Side-chain swaps in a nanobody against a MarR family regulator

The target was a transcriptional regulator of the MarR family, with this sequence: MSLSLREVSQLLCQLKVLDQKITKVFEEQVGLSLTRYELLMILKERQPCLQTEIQEHLKIDSGAVTRHLKILEEKQYVTRQRNPENNREVLVHLTEKAQQELQQCTAKQQTVTEIIPSTFTKDDCRQLKELLTKLDQSITTKEV

The starting design was a nanobody (VHH) of 112 residues: EVQLVESGGGLVQAGGSLRLSCVASGITLASRLLAWYRQPPGNERDWVATILGSLTVSADSVKGRFTVSRDNAKNTLYLQMNSLEPEDTATYYCWDNEDDIWGQGTLVTVSS

A model of the two together, with the target as the first chain:
Amino acid sequence: MSLSLREVSQLLCQLKVLDQKITKVFEEQVGLSLTRYELLMILKERQPCLQTEIQEHLKIDSGAVTRHLKILEEKQYVTRQRNPENNREVLVHLTEKAQQELQQCTAKQQTVTEIIPSTFTKDDCRQLKELLTKLDQSITTKEV
Amino acid sequence: EVQLVESGGGLVQAGGSLRLSCVASGITLASRLLAWYRQPPGNERDWVATILGSLTVSADSVKGRFTVSRDNAKNTLYLQMNSLEPEDTATYYCWDNEDDIWGQGTLVTVSS
């Protein structure tokens, strides 16, 4: 009962389209892209931290991390300071502005409902998370 | 083994000063990313100040009042706290980023 290559490709295309739709809705409702929200949450939990640590947690390339941090710095959500004794070490910390905005986002229970509508029930969400976890564990356990 | 031991906490009146110490054993603190955190009673742990080499950064709530420093000869991290306010009441912890090690904490109580 294995899937054909065509069935696998259709499943992956469906996941890709769904990802794009959900992240767009997330950004509209939260006011931040999913990646930048996750970046700010890492800082809230571990601030200040090195830019390389942010890269490791997000699992994106250094160029992408730099672009996100530049956007966040321009919006006054983060500040960056280079270690004068080691130019490779960049310290990143969260501003008060960002902390206030994150506090608003995390306090709103209704934001979750607006991203995933009630027609997709709590049980549906739980089952989807279980299936995604099962698939992810099958693939990522071989990554270093 | 690697240990961080805080000291210097106690009861102080508002407007007063305290200096906290964090003595390390098993590691050399020089050039490390080190921080002070605090946990007010019944609340989450908050970042206070960080030192990385000669770079120091403090949270806005304590900027101008608290100063983090390091004495490499004594392998000790310090937090000088001035103009203390009742809202500074918390257990203060030192933290080493490289090994992700916390001290046991030292209680600071600021009375009005």

Every statement about binding here came from a prediction, and the structures too were computed rather than measured. Residues are numbered sequentially along each chain, not by an antibody scheme.

The starting design leaned on the target largely through its CDR2 loop. Its Thr50 rested on target Pro48 and Leu91, Leu52 on target Asn83 and Glu89, Leu55 on target Gln81 and Leu91, and Val57 on target His93, while Ser54 hydrogen-bonded to target Glu85. From CDR1, Leu33 lay against target Leu50 and Leu91, and from CDR3, Asn97 hydrogen-bonded to Glu53 on a target helix. In the binder's framework, Tyr37 hydrogen-bonded to the backbone of target Gln47, Trp47 covered target Gln47 and Pro48, and Asp60 sat near the like charge of target Glu96. Each round applied one or more swaps to the best binder so far, called the working design.

Round 1. N97D, in CDR3, sharply lowered predicted affinity. The binder's Asn97 had hydrogen-bonded to target Glu53, and the variant could not be placed on the target with confidence. Aspartate has nearly the shape of asparagine but trades a hydrogen-bond donor for a negative charge, which the glutamate probably repelled.

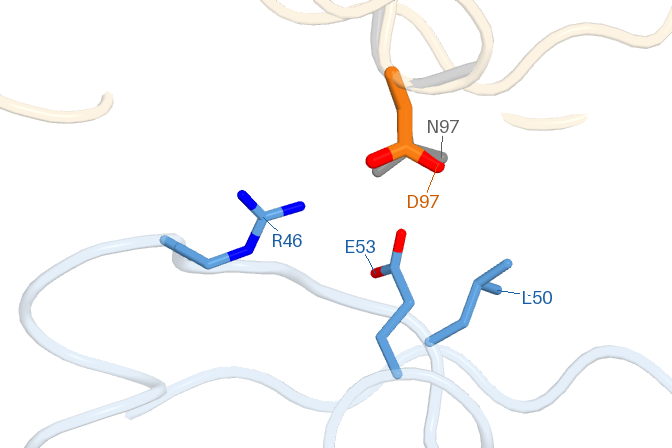
N97D is overlaid on the earlier pose, with the old side chain gray, the new one orange, and target Arg46, Leu50 and Glu53 blue. Here and below, any dashes link polar atoms that lie close in one sampled model; only those that persist from model to model count as bonds in the text.

Round 2. In this binder, S54Y greatly reduced predicted binding. Ser54 in CDR2 had hydrogen-bonded to Glu85 on a target loop, and no reliable pose emerged with tyrosine. The swap kept a hydroxyl but mounted it on a large ring, which may have been hard to fit beside that loop.

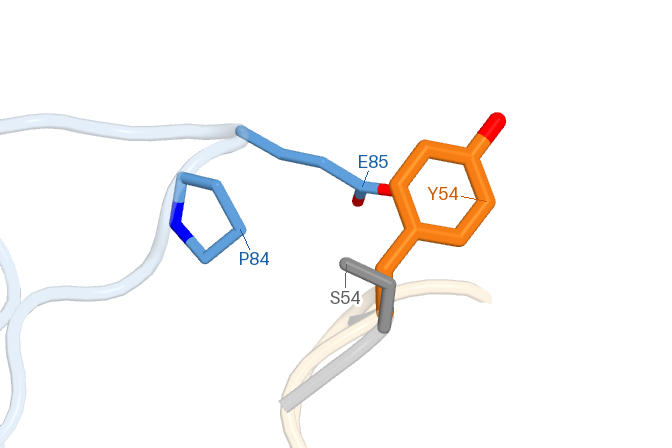
S54Y is shown beside target Pro84 and Glu85.

Round 3. Modelled binding by the L52Y/E98S variant trailed far behind that of the working design. The binder's Leu52 had rested against target Asn83 and Glu89, whereas Glu98 in CDR3 had no lasting contact. That made position 52 the likelier cause, but the variant's placement was uncertain and this round could not separate the swaps.

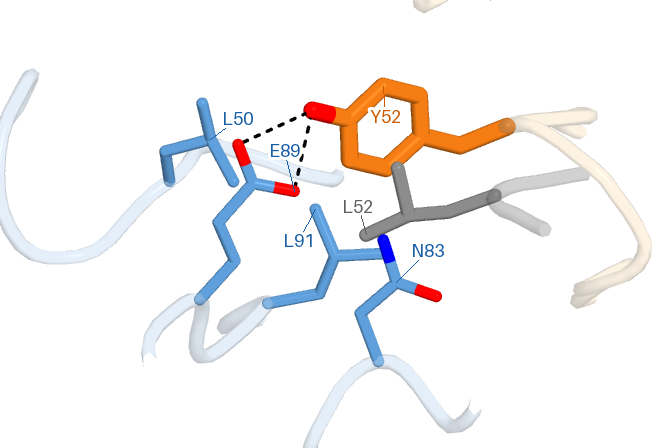
L52Y is shown among target Leu50, Asn83, Glu89 and Leu91.

Round 4. The CDR2 swap L55V lowered predicted affinity. The binder's Leu55 had lain across the target's strand residues Gln81 and Leu91, and the variant gave no trustworthy pose. Valine is also hydrophobic but is shorter, so it may have lacked the reach to pack well here.

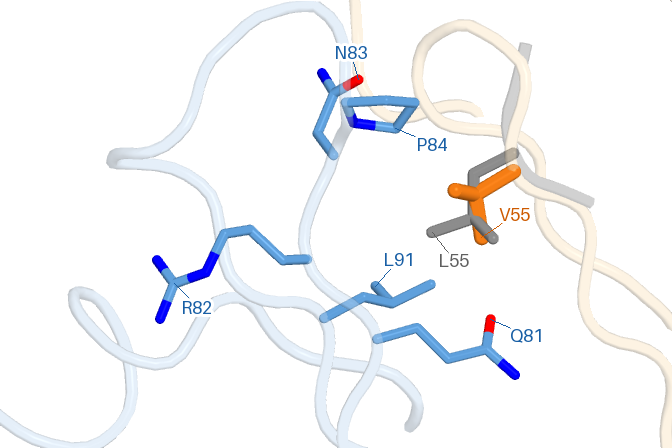
L55V is shown with target Gln81, Arg82, Asn83, Pro84 and Leu91.

Round 5. In CDR1, L33W reduced computed binding. The binder's Leu33 had formed a hydrophobic cluster with target Leu50 and Leu91. Where the tryptophan would sit remained unclear, but its broad, rigid ring plausibly fitted less well among those leucines.

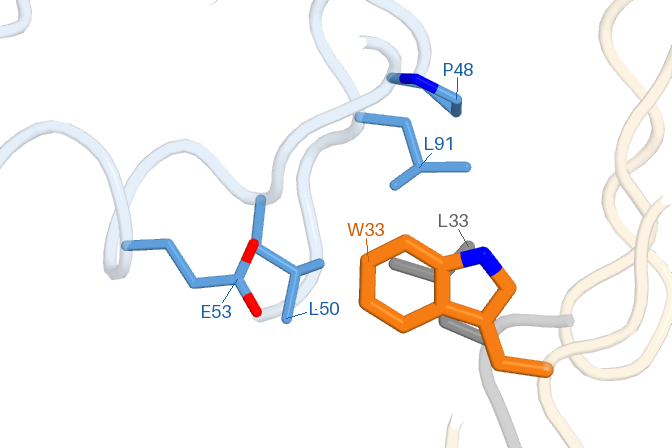
L33W is shown near target Pro48, Leu50, Glu53 and Leu91.

Round 6. Predicted binding by the variant with L52Y alone fell far short of the working design's, again without a dependable pose. The tyrosine was therefore enough to cause a large drop like that of round 3. The spot against target Asn83 and Glu89 seemed to suit the particular size and shape of leucine.

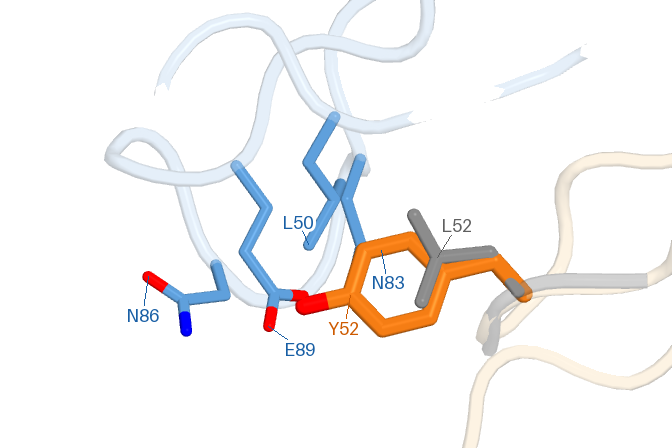
L52Y is overlaid on the earlier pose beside target Leu50, Asn83, Asn86 and Glu89.

Round 7. Together, S54R/V57Y lowered predicted affinity by a wide margin. The binder's Ser54 had bonded to target Glu85, and Val57 had touched target His93. Arginine could in principle pair with glutamate, and tyrosine stack on histidine, but no convincing complex supported either idea. Added bulk at one or both positions may have crowded CDR2.

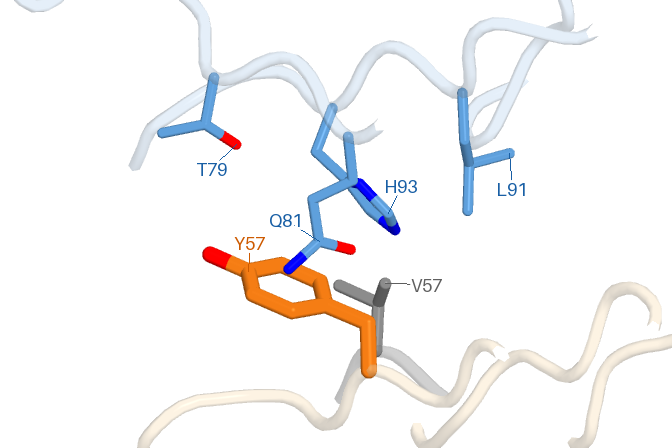
V57Y is shown with target Thr79, Gln81, Leu91 and His93.

Round 8. In this binder, L52N/V57G strongly reduced modelled binding and left the pose unresolved. Asparagine put a polar amide where leucine had met target Asn83 and Glu89, and glycine removed the side chain that had met target His93. Lost packing was a reasonable explanation, though each swap's share was unknown.

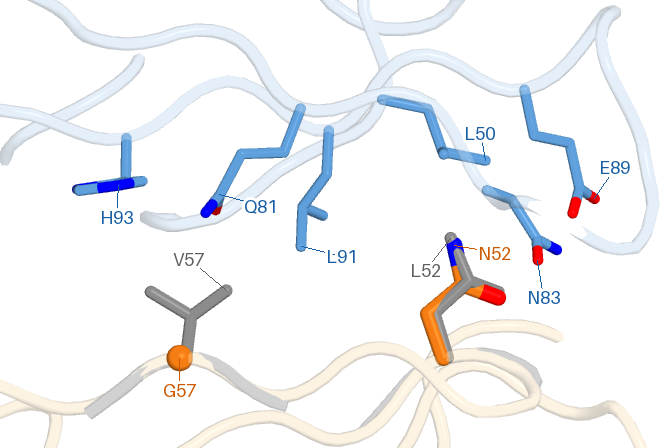
L52N/V57G is overlaid on the earlier pose with target Leu50, Gln81, Asn83, Glu89, Leu91 and His93.

Round 9. Computed binding by the S54H variant trailed that of the working design. Histidine can form hydrogen bonds, as serine had with target Glu85, yet the variant found no well-defined position. Like tyrosine and arginine, it is much larger than serine, which suggested that size mattered here.

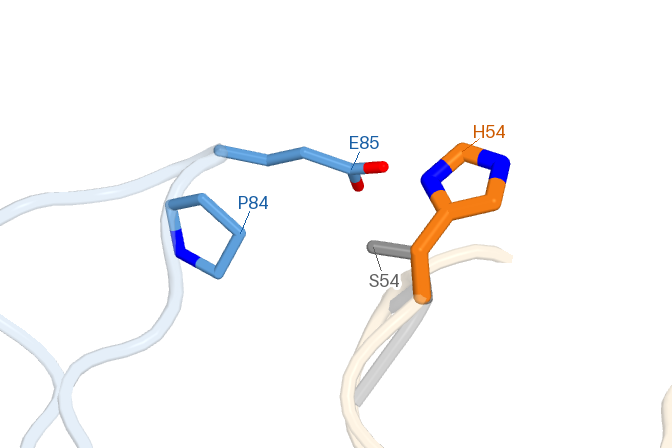
S54H is shown next to target Pro84 and Glu85.

Round 10. The pair S54R/L55I lowered expected affinity. It replaced both the serine bonded to target Glu85 and the leucine lying on target Gln81 and Leu91, and the new contacts could not be established. The result fitted a cost for bulk at binder position 54, but isoleucine's different branching could also have contributed.

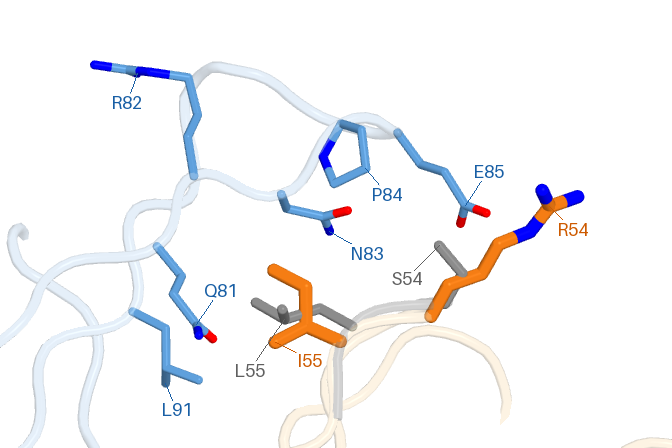
S54R/L55I is shown with target Gln81, Arg82, Asn83, Pro84, Glu85 and Leu91.

Round 11. In CDR2, T50W reduced predicted binding severely. The binder's compact Thr50 had been tucked against target Pro48 and Leu91, and the variant had no credible pose. Tryptophan probably needed more room than this site offered and held the surfaces apart.

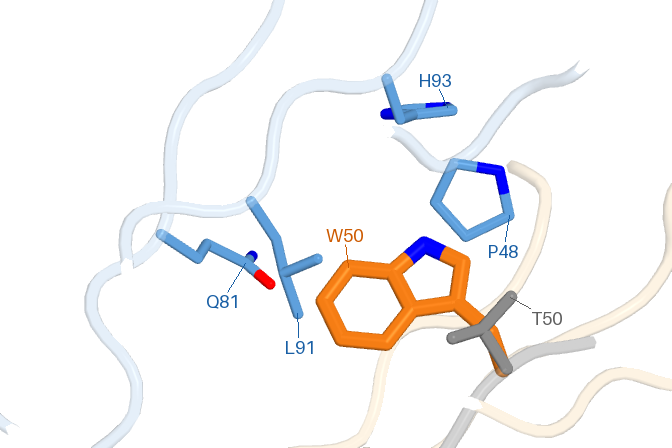
T50W is shown among target Pro48, Gln81, Leu91 and His93.

Round 12. Modelled binding by the L55T variant lagged far behind the working design's, and its placement was doubtful. Threonine resembles valine with a hydroxyl in place of one methyl group. Compared with leucine, it presumably lost both reach and hydrophobic surface against target Gln81 and Leu91, which would explain a larger drop than in round 4.

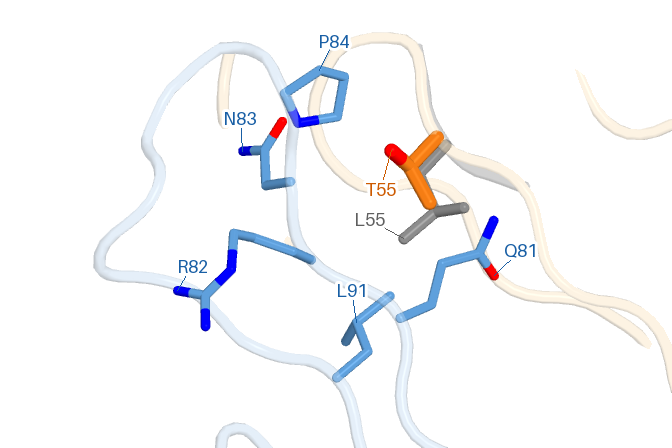
L55T is shown beside target Gln81, Arg82, Asn83, Pro84 and Leu91.

Round 13. L33G/T50V lowered predicted affinity steeply, with no reliable complex to inspect. Glycine removed the binder's side chain from target Leu50 and Leu91, while valine took away a hydroxyl near target Pro48. A gap in the hydrophobic cluster seemed a likely cost, but neither swap was tried alone.

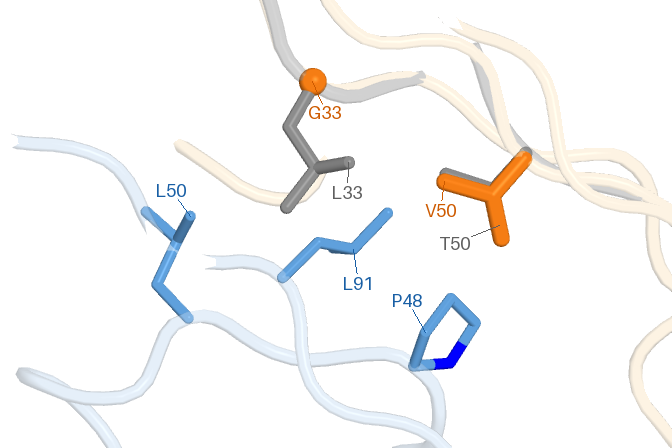
L33G/T50V is overlaid on the earlier pose with target Pro48, Leu50 and Leu91.

Round 14. In this binder, N97K boosted predicted binding. Where asparagine had hydrogen-bonded to target Glu53, lysine formed a salt bridge with it and added hydrogen bonds to the backbone of target Arg46 and Pro48. These gains apparently outweighed the nearby positive charge of Arg46. Together with round 1, this suggested a site that welcomed a positive charge and rejected a negative one. The variant became the working design.

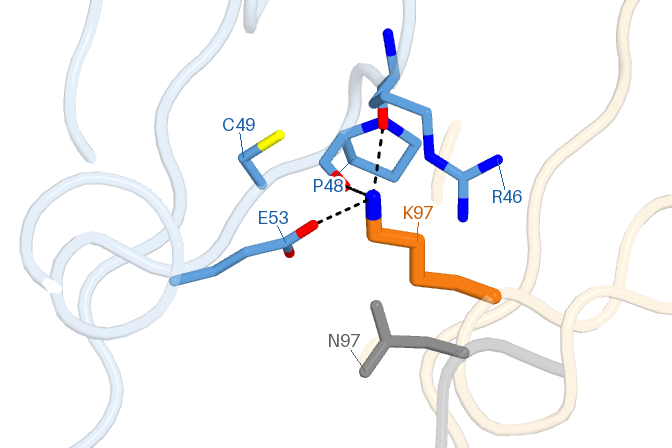
N97K is shown with target Arg46, Pro48, Cys49 and Glu53.

Round 15. Predicted binding by the G53N/L55I variant trailed that of the new working design. The binder's Gly53 had only grazed target Glu85, whereas Asn53 pressed against it and hydrogen-bonded to target Asn83. Ile55 kept target Gln81 but exchanged Leu91 for Asn83 and Pro84, and the binder's Leu52 picked up Leu91. Ser54 lost its hydrogen bonds to target Glu85. With gains and losses mixed, the contacts did not clearly explain the decline.

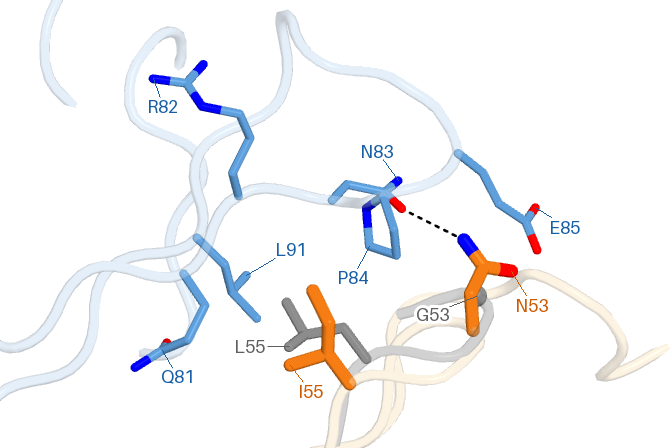
G53N/L55I is shown with target Gln81, Arg82, Asn83, Pro84, Glu85 and Leu91.

Round 16. On its own, G53N kept predicted affinity about the same. Asn53 again bonded to target Asn83 and leaned on Glu85, while the binder's Ser54 again lost its bonds to that glutamate. Leu55 gave up target Leu91 and gained Pro84. The new contacts seemed only to offset the lost ones, and the swap was not carried forward.

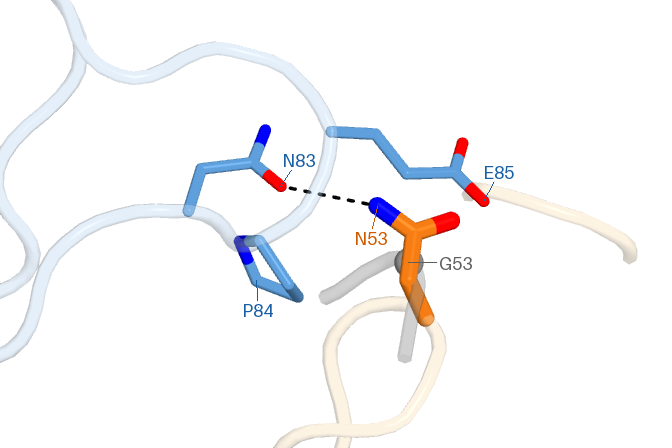
G53N is shown beside target Asn83, Pro84 and Glu85.

Round 17. In this binder, L55I/E98T boosted computed binding, and both swaps were kept. Ile55 lay on target Gln81, Asn83 and Pro84, while the binder's Leu52 took over the contact with Leu91. Ser54 lost its bonds to target Glu85, and Val57 lost a contact with target Gln81. Neither Glu98 nor Thr98 touched the target steadily, though removing a negative charge next to Lys97 might have eased the approach to target Glu53. Isoleucine had made the same contacts in round 15 with a poorer result, so the credit could go only to the pair.

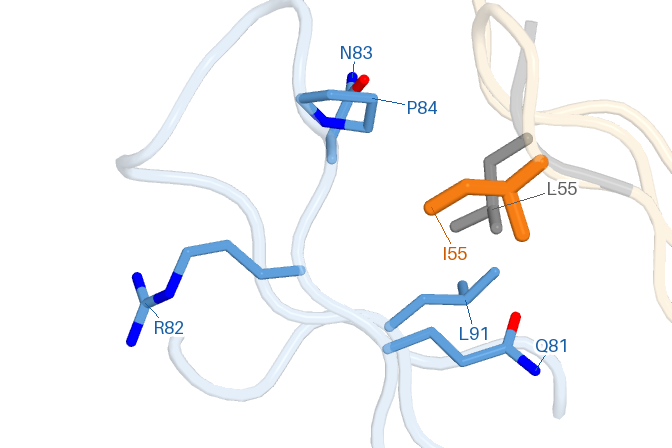
L55I is shown with target Gln81, Arg82, Asn83, Pro84 and Leu91.

The best design overall carried L55I/N97K/E98T and was predicted to bind far better than the start, with moderate confidence in its modelled interface. Its sequence was: EVQLVESGGGLVQAGGSLRLSCVASGITLASRLLAWYRQPPGNERDWVATILGSITVSADSVKGRFTVSRDNAKNTLYLQMNSLEPEDTATYYCWDKTDDIWGQGTLVTVSS

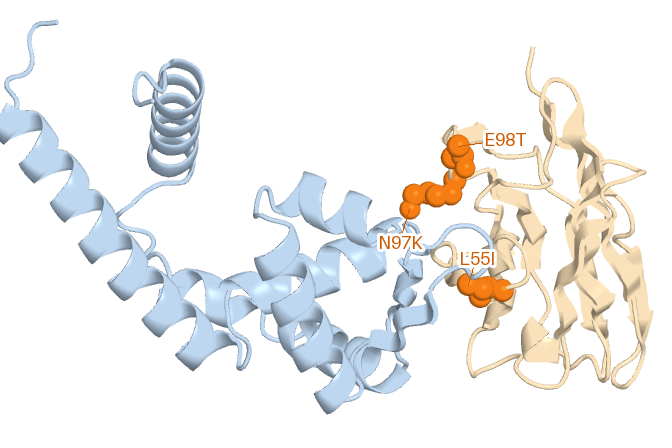
The final complex is shown with the target pale blue, the binder pale orange, and the side chains that differ from the start as orange spheres.

Against this target, the predictions most clearly favored a long, positively charged side chain at binder position 97, able to reach target Glu53 and the backbone of Arg46 and Pro48. They also favored moderately sized side chains across the surface around target Leu91: leucine at binder positions 33 and 52, threonine at 50, and valine at 57, although 57 was never changed alone. Position 55 suited leucine, or isoleucine when paired with Thr98. In the final model, the binder's Ala35, Tyr37, Trp47 and Trp95 also held the target stretch from Arg46 to Pro48, but no alternatives were tested there.

The predictions disfavored aspartate at binder position 97, large aromatic rings at 33, 50 and 52, shorter side chains at 55, and paired swaps that cut 33 or 57 back to glycine. They also favored keeping position 54 small, probably more for fit than for its hydrogen bonds to target Glu85, which the best design did without.